# Antibody Fv mutations at the interface with a DUF1488 family protein

The target is a DUF1488 family protein from Comamonadaceae.

Target sequence: MASLSISNAVAGLDGIEFTGTAGALQQRFVLYRDGLEDLEYQLFETDEALMQAFLRHKLHIAKVAAKALDEGKAGPRMIVLQSLLL

Starting Fv, with heavy (HC) and light (LC) chains each numbered sequentially: VH: EVQLVESGGGLVKPGGSLRLSCAASGFTFDFGVFNWVRQAPGKGLEWVGRIFIGGEDPPTDYAAPVKGRFTISRDDSKNTLYLQMNSLKSEDTAVYYCTTRDPDLFTGISEDYWGQGTLVTVSS VL: QSVLTQPPSVSGAPGQRVTISCTGSSSSTDLKSRIYWYQQLPGTAPKLIIYGNINRASGVPDRFSASKSGPSASLAITGLQAEDEADYYCQSFSQSEGSFLVFGTGTKVTVL

Structure prediction before any mutation:
Amino acid sequence: MASLSISNAVAGLDGIEFTGTAGALQQRFVLYRDGLEDLEYQLFETDEALMQAFLRHKLHIAKVAAKALDEGKAGPRMIVLQSLLL
Amino acid sequence: EVQLVESGGGLVKPGGSLRLSCAASGFTFDFGVFNWVRQAPGKGLEWVGRIFIGGEDPPTDYAAPVKGRFTISRDDSKNTLYLQMNSLKSEDTAVYYCTTRDPDLFTGISEDYWGQGTLVTVSS
Amino acid sequence: QSVLTQPPSVSGAPGQRVTISCTGSSSSTDLKSRIYWYQQLPGTAPKLIIYGNINRASGVPDRFSASKSGPSASLAITGLQAEDEADYYCQSFSQSEGSFLVFGTGTKVTVL
Repeated sequence: MASLSISNAVAGLDGIEFTGTAGALQQRFVLYRDGLEDLEYQLFETDEALMQAFLRHKLHIAKVAAKALDEGKAGPRMIVLQSLLL
Repeated sequence: EVQLVESGGGLVKPGGSLRLSCAASGFTFDFGVFNWVRQAPGKGLEWVGRIFIGGEDPPTDYAAPVKGRFTISRDDSKNTLYLQMNSLKSEDTAVYYCTTRDPDLFTGISEDYWGQGTLVTVSS
Repeated sequence: QSVLTQPPSVSGAPGQRVTISCTGSSSSTDLKSRIYWYQQLPGTAPKLIIYGNINRASGVPDRFSASKSGPSASLAITGLQAEDEADYYCQSFSQSEGSFLVFGTGTKVTVL
């Protein structure tokens, strides 16, 4: 399966929304704030802190997003990434 | 199965040094945050420090009582973390655990992993 | 380092209910923090039993429950059993420092 590239990442109250691109397929994803906070054992009190946490794990998040596409989950709605397990 | 195993504990004199290891198996050692937590005999749990997994020059953070004396590092090829402890004091006597969280589908955590611990005794 | 205060011990007879409080020690450090609870049986590593204030971890019986209100949290054990005799710790994150795991002072549960 082609690797997934991430673009248009936006931090917000609920978490990070981003676009994943694998070949011709584009899909929107969301990773909830609580997931990154639990992973790093800390609260993110600003959007910048949340974005930096996302960027620290970006390569792994791309692999998880690619796995979701390989499992046939692509569609018009955002895919919620609730697990970072591969 | 995911497993963490600490090793390297023992008896050391004040001012000495010791290196602990935490070997991880059963998952890919390419992301996440690992912590060292200690417990003095008969006392509560105390956070010691942490290291991010993945990337170059991963961030580390340390609790105030150990900052400047303890260093956390990793060897990704061996899926192993290290805790280098220098200038040891009697108050560093404790069982040392490594621990990490396993994200789940709803909140990112439904369980975490702890090793069995390794005892460090600092005594004259 | 920030401290989460717990009673040193609580006790109950088999079948009874016990509760363990967990309270932040200063200011608003716990206003947004999620609370976790750990059980530590004698001679073993801590085991996560409650995450995200109220959720039971995998395999934890429903007689364990938790709540959080402001800077205070509570763990309840109903139908107390001999195997529940252990030390219990709450755990949270610090908002004001780079502290990441902040543990409570610990509570020994004794089954009479």

All structures and changes in binding described here are predictions, and none comes from measurement.

## The heavy-chain loops and neighbouring light-chain sites

Mutating HC asparagine 35 to serine (CDR-H1) and HC proline 103 to glutamate (CDR-H3) is predicted to impair binding. HC Ser35 largely loses the packing on target Tyr41. HC Glu103 trades target Leu84 for a hydrogen bond to Ser83, but lies near Asp38 in a shifted pose. Lost packing or charge repulsion could be responsible, and the starting Fv remains the working design.

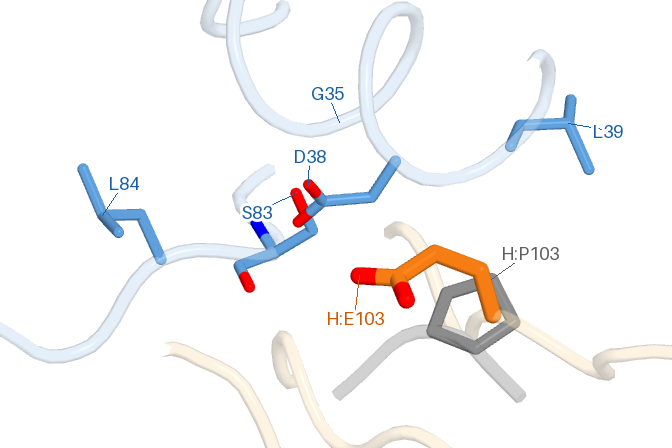
HC proline 103 to glutamate, with the old side chain gray, the new one orange and target residues, including Asp38, Ser83 and Leu84, blue. These views use one predicted model apiece and draw its polar contacts as dashes; only those that persist from model to model count as bonds in the text.

LC lysine 32 to arginine (CDR-L1) with LC glutamine 95 to glycine (CDR-L3) leaves the ranking essentially unchanged. LC Arg32 packs against target Leu43 and forms a salt bridge with Glu45, while LC Gly95 loses a marginal Leu43 contact. The added contacts bring no net benefit, and neither mutation is kept.

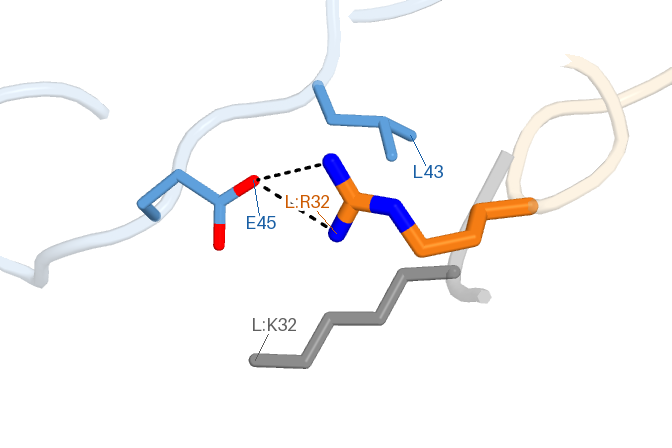
LC lysine 32 to arginine, with target Leu43 and Glu45.

In CDR-H3, HC threonine 100 to phenylalanine with HC isoleucine 109 to tyrosine also ranks about level. The original residues only graze target Tyr41 and Asp38, respectively. HC Phe100 reaches target Leu85, HC Tyr109 finds no stable partner, and the pair is dropped.

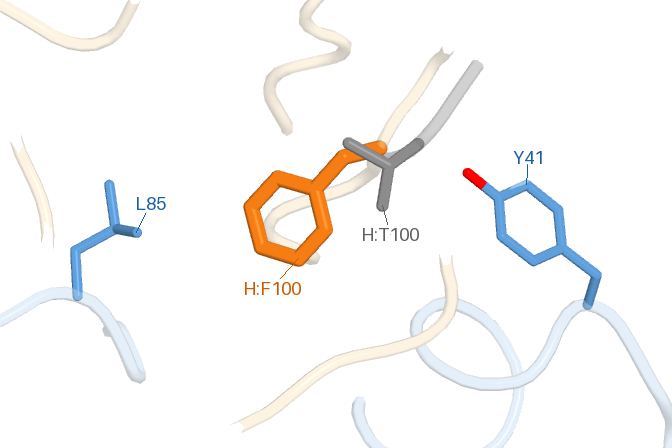
HC threonine 100 to phenylalanine, with target Tyr41 and Leu85.

With HC phenylalanine 52 to glutamate in CDR-H2, the modelled interface deteriorates. The original ring rests against target Glu40 and Arg56, whereas the mutant cannot be placed confidently. An acid beside target Glu40 is plausibly repelled.

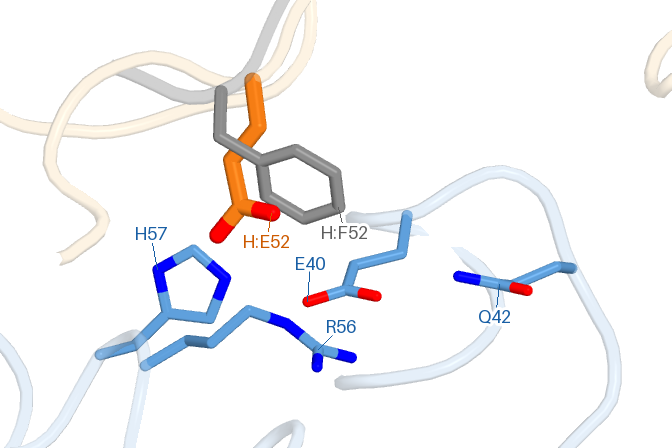
HC phenylalanine 52 to glutamate, with target Glu40, Gln42 and Arg56.

HC glycine 32 to alanine (CDR-H1) with HC leucine 105 to threonine (CDR-H3) has little predicted effect and is not retained. Neither position engages the target firmly before or after. The pose shifts, and target Lys63 exchanges a salt bridge with HC Asp30 for packing with HC Phe31.

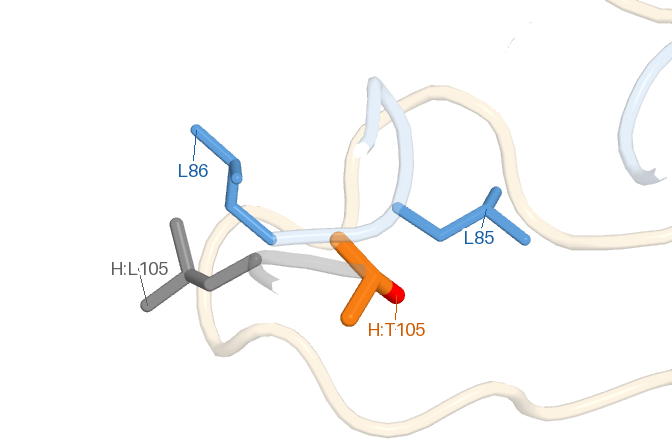
HC leucine 105 to threonine, with target Leu85 and Leu86 and the old binder overlaid on the new pose.

## CDR-H1 and CDR-L1

The design combining HC phenylalanine 31 to serine and LC tyrosine 36 to lysine ranks far worse. It has no reliable pose. The mutations remove a ring that packs against target Leu39, His60 and Leu84, and a hydrogen bond from tyrosine to target Asp38. Either loss could matter.

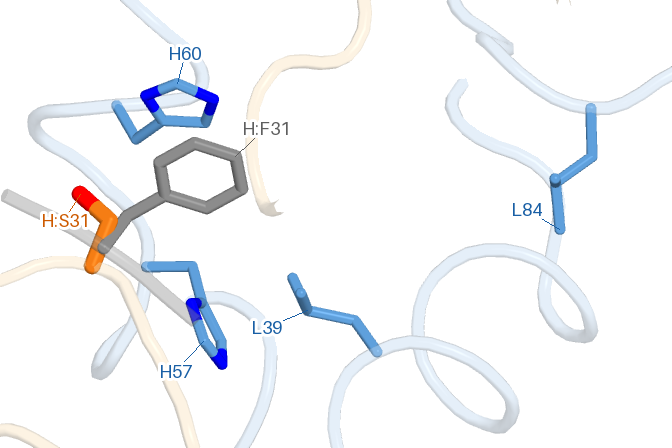
HC phenylalanine 31 to serine, with target Leu39, His60 and Leu84.

HC valine 33 to arginine with LC tyrosine 36 to serine is predicted to impair binding severely. Placement is again uncertain. Arginine may be too large where valine fits against target Glu40 and Tyr41, and serine too short to reach Asp38. Both designs lacking LC Tyr36 fare badly, but neither isolates its role.

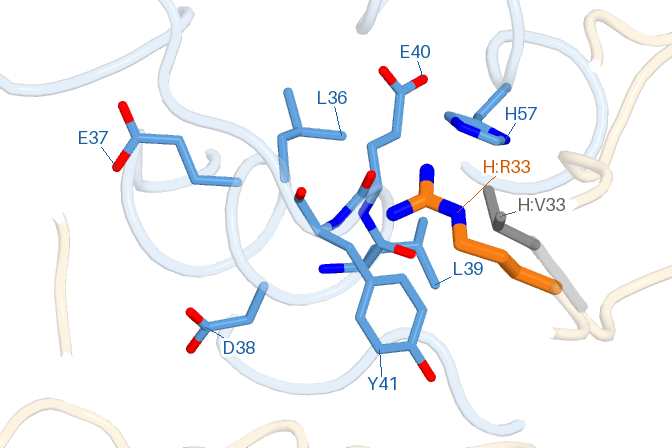
HC valine 33 to arginine, overlaid on the earlier pose, with target Leu39, Glu40 and Tyr41.

With HC phenylalanine 31 to tyrosine and HC glycine 32 to tyrosine, the modelled interface improves greatly. HC Tyr31 lies against Leu59, His60 and Lys63 on a target helix. HC Tyr32 packs against target Leu39 and His60, where glycine offered almost nothing.

The pose shifts: HC Arg50 moves its hydrogen bond from the backbone of target Glu40 to that of Tyr41, HC Ile53 meets target Arg56, and HC Asp30 loses its salt bridge. Two rings probably cover this surface better than one, although their contributions are not separated here. This becomes the working design.

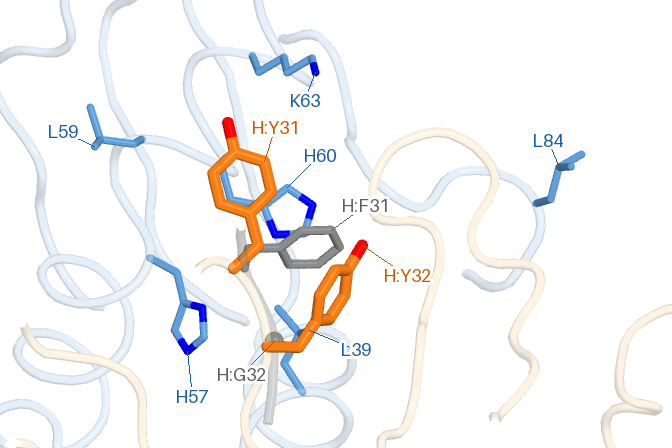
HC phenylalanine 31 to tyrosine and glycine 32 to tyrosine, with target Leu39, Leu59, His60 and Lys63.

## Around the target helices and the Tyr41 loop

HC glycine 108 to glutamate in CDR-H3 ranks worse than the working design. Glycine only brushes target Gln82, and glutamate makes no lasting contact. Nearby, HC Leu105 loses its packing on target Leu39 and its backbone hydrogen bond with Gln82, while HC Phe106 loses target Lys67. Glycine may allow the loop shape that positions these neighbours.

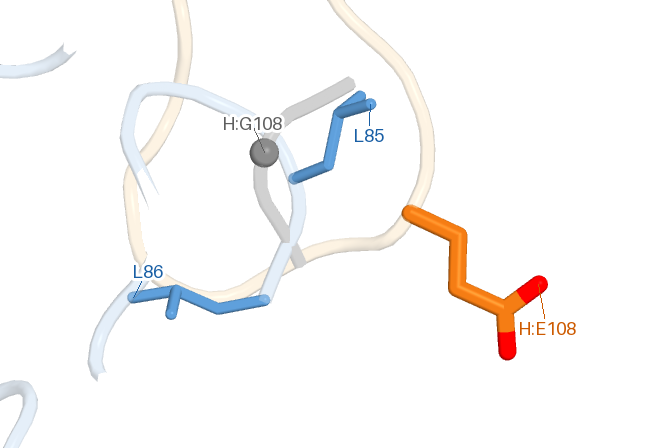
HC glycine 108 to glutamate, with target Leu85 and Leu86 and the old binder overlaid on the new pose.

Changing HC tyrosine 31 to valine is predicted to impair binding. Valine retains target His60 but not Leu59 or Lys63, and HC Tyr32 also loses His60. The short, branched side chain appears unable to span the helix surface as the ring does.

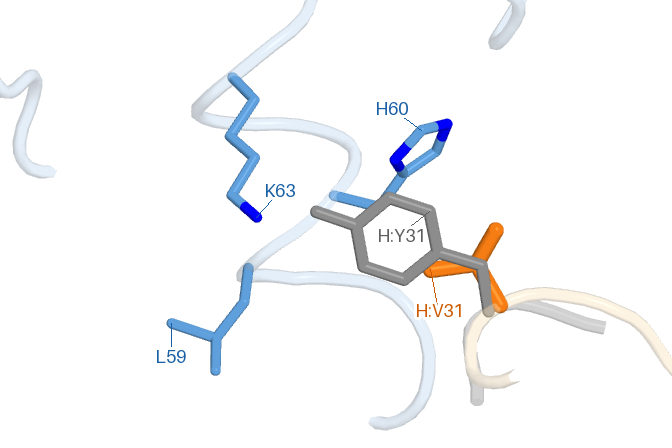
HC tyrosine 31 to valine, with target Leu59, His60 and Lys63.

After mutation of HC arginine 50 to glutamate in CDR-H2, the modelled interface deteriorates sharply. No dependable pose emerges. Glutamate cannot donate arginine's hydrogen bond to the target Tyr41 backbone, and its charge is probably unwelcome near target Glu40.

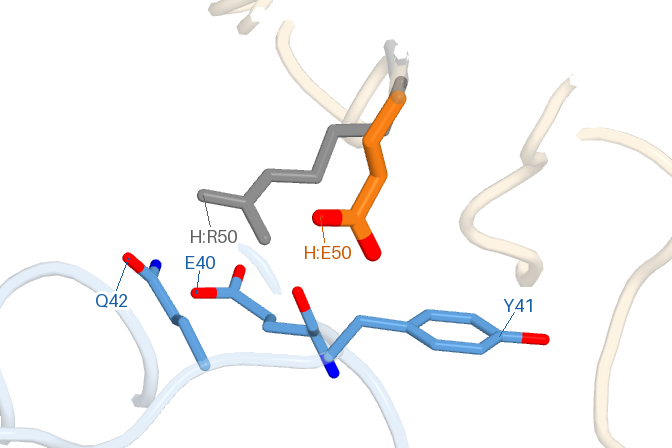
HC arginine 50 to glutamate, overlaid on the earlier pose, with target Glu40, Tyr41 and Gln42.

## CDR-L3, CDR-H3 and CDR-H2

LC phenylalanine 100 to tyrosine in CDR-L3 ranks better and joins the working design. Neither ring holds a steady target contact in this pose, and LC Arg34 loses packing against target Glu37. The contacts do not explain the gain.

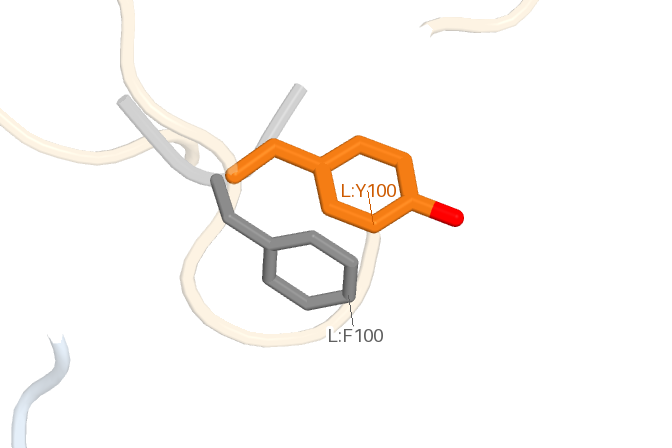
LC phenylalanine 100 to tyrosine, with no target residue close enough to draw.

Together, HC threonine 100 to leucine and HC phenylalanine 106 to histidine rank far worse. HC residue 100 still only grazes target Tyr41. HC Phe106 packs against target Lys67, Ala68, Glu71 and Lys73 and shares a backbone hydrogen bond with Gln82, whereas histidine keeps just a faint Glu71 contact. The more polar ring may suit this patch poorly, though an effect of HC Leu100 cannot be excluded.

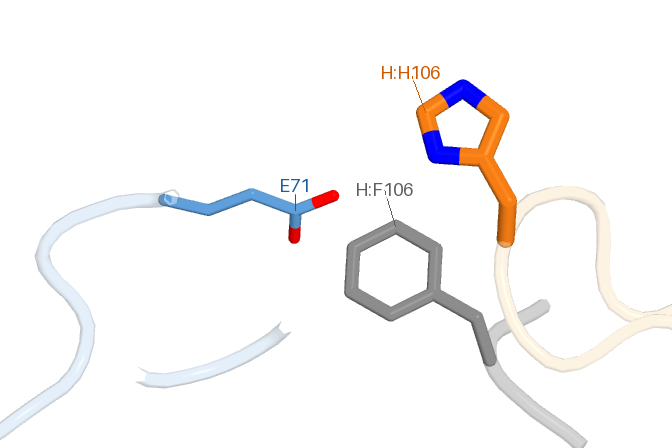
HC phenylalanine 106 to histidine, with target Glu71 and the old binder overlaid on the new pose.

HC phenylalanine 106 to leucine is predicted to improve binding and is carried forward. Leucine keeps target Lys67 and Ala68 and adds Val64, while giving up Glu71, Lys73 and the Gln82 hydrogen bond. A good nonpolar fit near Val64 seems to matter more than the reach of the ring.

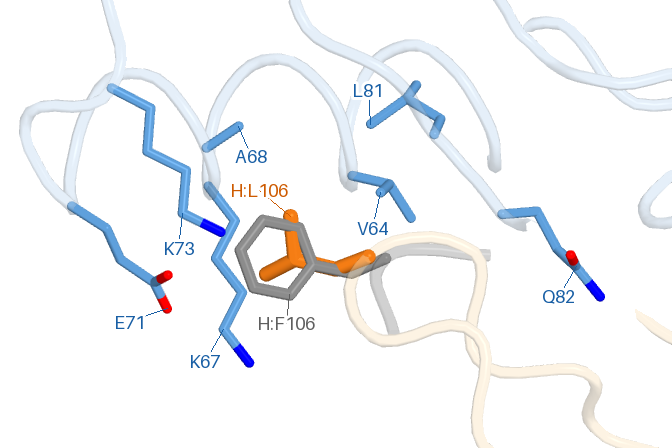
HC phenylalanine 106 to leucine, with target Val64, Lys67, Ala68, Glu71 and Lys73.

HC phenylalanine 52 to proline with LC serine 94 to glycine (CDR-L3) ranks level with the working design and is not adopted. Proline loses the packing on target Glu40 and Gln42, and LC residue 94 has no stable contact in either form. HC Arg50 switches from the target Tyr41 backbone to that of Glu40 and adds a Glu40 salt bridge, which may compensate. The ring thus appears dispensable here, consistent with charge explaining the earlier glutamate result.

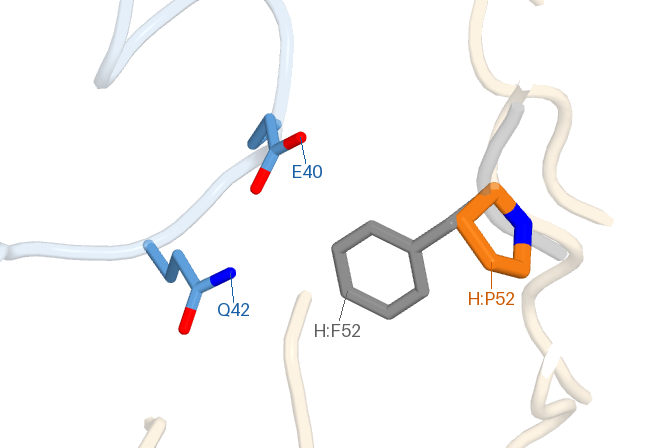
HC phenylalanine 52 to proline, with target Glu40 and Gln42.

On its own, LC serine 94 to glycine leaves predicted binding about the same and is also set aside. The position still has no steady partner, although LC Phe93 gains target Glu37 and LC Gln95 gains target Leu43. The glycine is therefore unlikely to have masked a large penalty from HC Pro52.

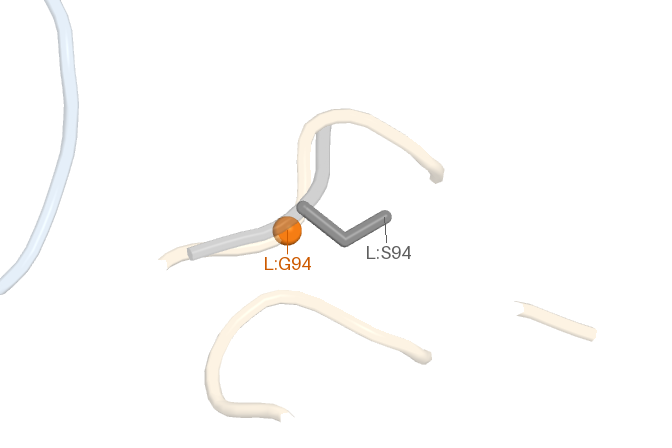
LC serine 94 to glycine, with no target residue near enough to show.

## The whole interface

The best design ranks far better than the starting Fv. It carries HC phenylalanine 31 to tyrosine, HC glycine 32 to tyrosine, HC phenylalanine 106 to leucine and LC phenylalanine 100 to tyrosine.

Final Fv: VH: EVQLVESGGGLVKPGGSLRLSCAASGFTFDYYVFNWVRQAPGKGLEWVGRIFIGGEDPPTDYAAPVKGRFTISRDDSKNTLYLQMNSLKSEDTAVYYCTTRDPDLLTGISEDYWGQGTLVTVSS VL: QSVLTQPPSVSGAPGQRVTISCTGSSSSTDLKSRIYWYQQLPGTAPKLIIYGNINRASGVPDRFSASKSGPSASLAITGLQAEDEADYYCQSFSQSEGSYLVFGTGTKVTVL

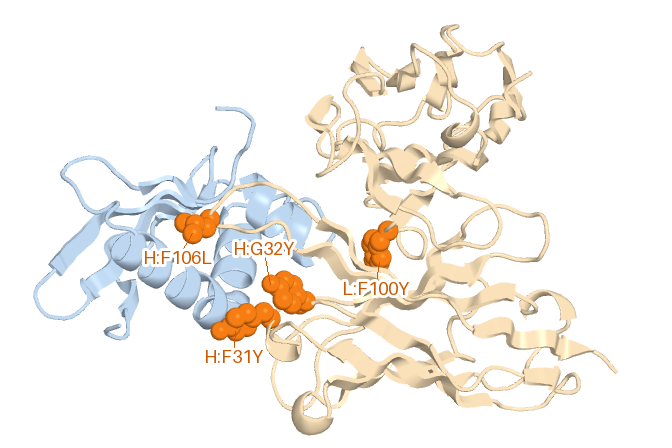
The final complex, with the target pale blue, the binder pale orange and side chains that differ from the start as orange spheres.

The predictions favor tyrosines at HC 31 and 32 to cover target Leu39, Leu59 and His60, and leucine at HC 106 against target Val64, Lys67 and Ala68. Beside it, HC Leu105 provides nonpolar packing and a backbone hydrogen bond to target Gln82. Tyrosine is also preferred at LC 100, for unclear reasons.

The favored model surrounds target Tyr41 with HC Val33, Asn35 and Arg101 and LC Phe93 and Leu101, while HC Arg50 donates a hydrogen bond to its backbone. Target Glu37 and Asp38 pair with the positive charge of LC Arg34, and Asp38 also accepts a hydrogen bond from LC Tyr36.

The predictions disfavor glutamate at HC 50, 52 or 108 and valine at HC 31. Paired mutations argue, less conclusively, against glutamate at HC 103, arginine at HC 33, histidine at HC 106 and replacing LC Tyr36. Overall, they favor aromatic and aliphatic packing on the target helices, with hydrogen-bond donors and positive charge facing the acidic stretch from Asp34 to Glu40.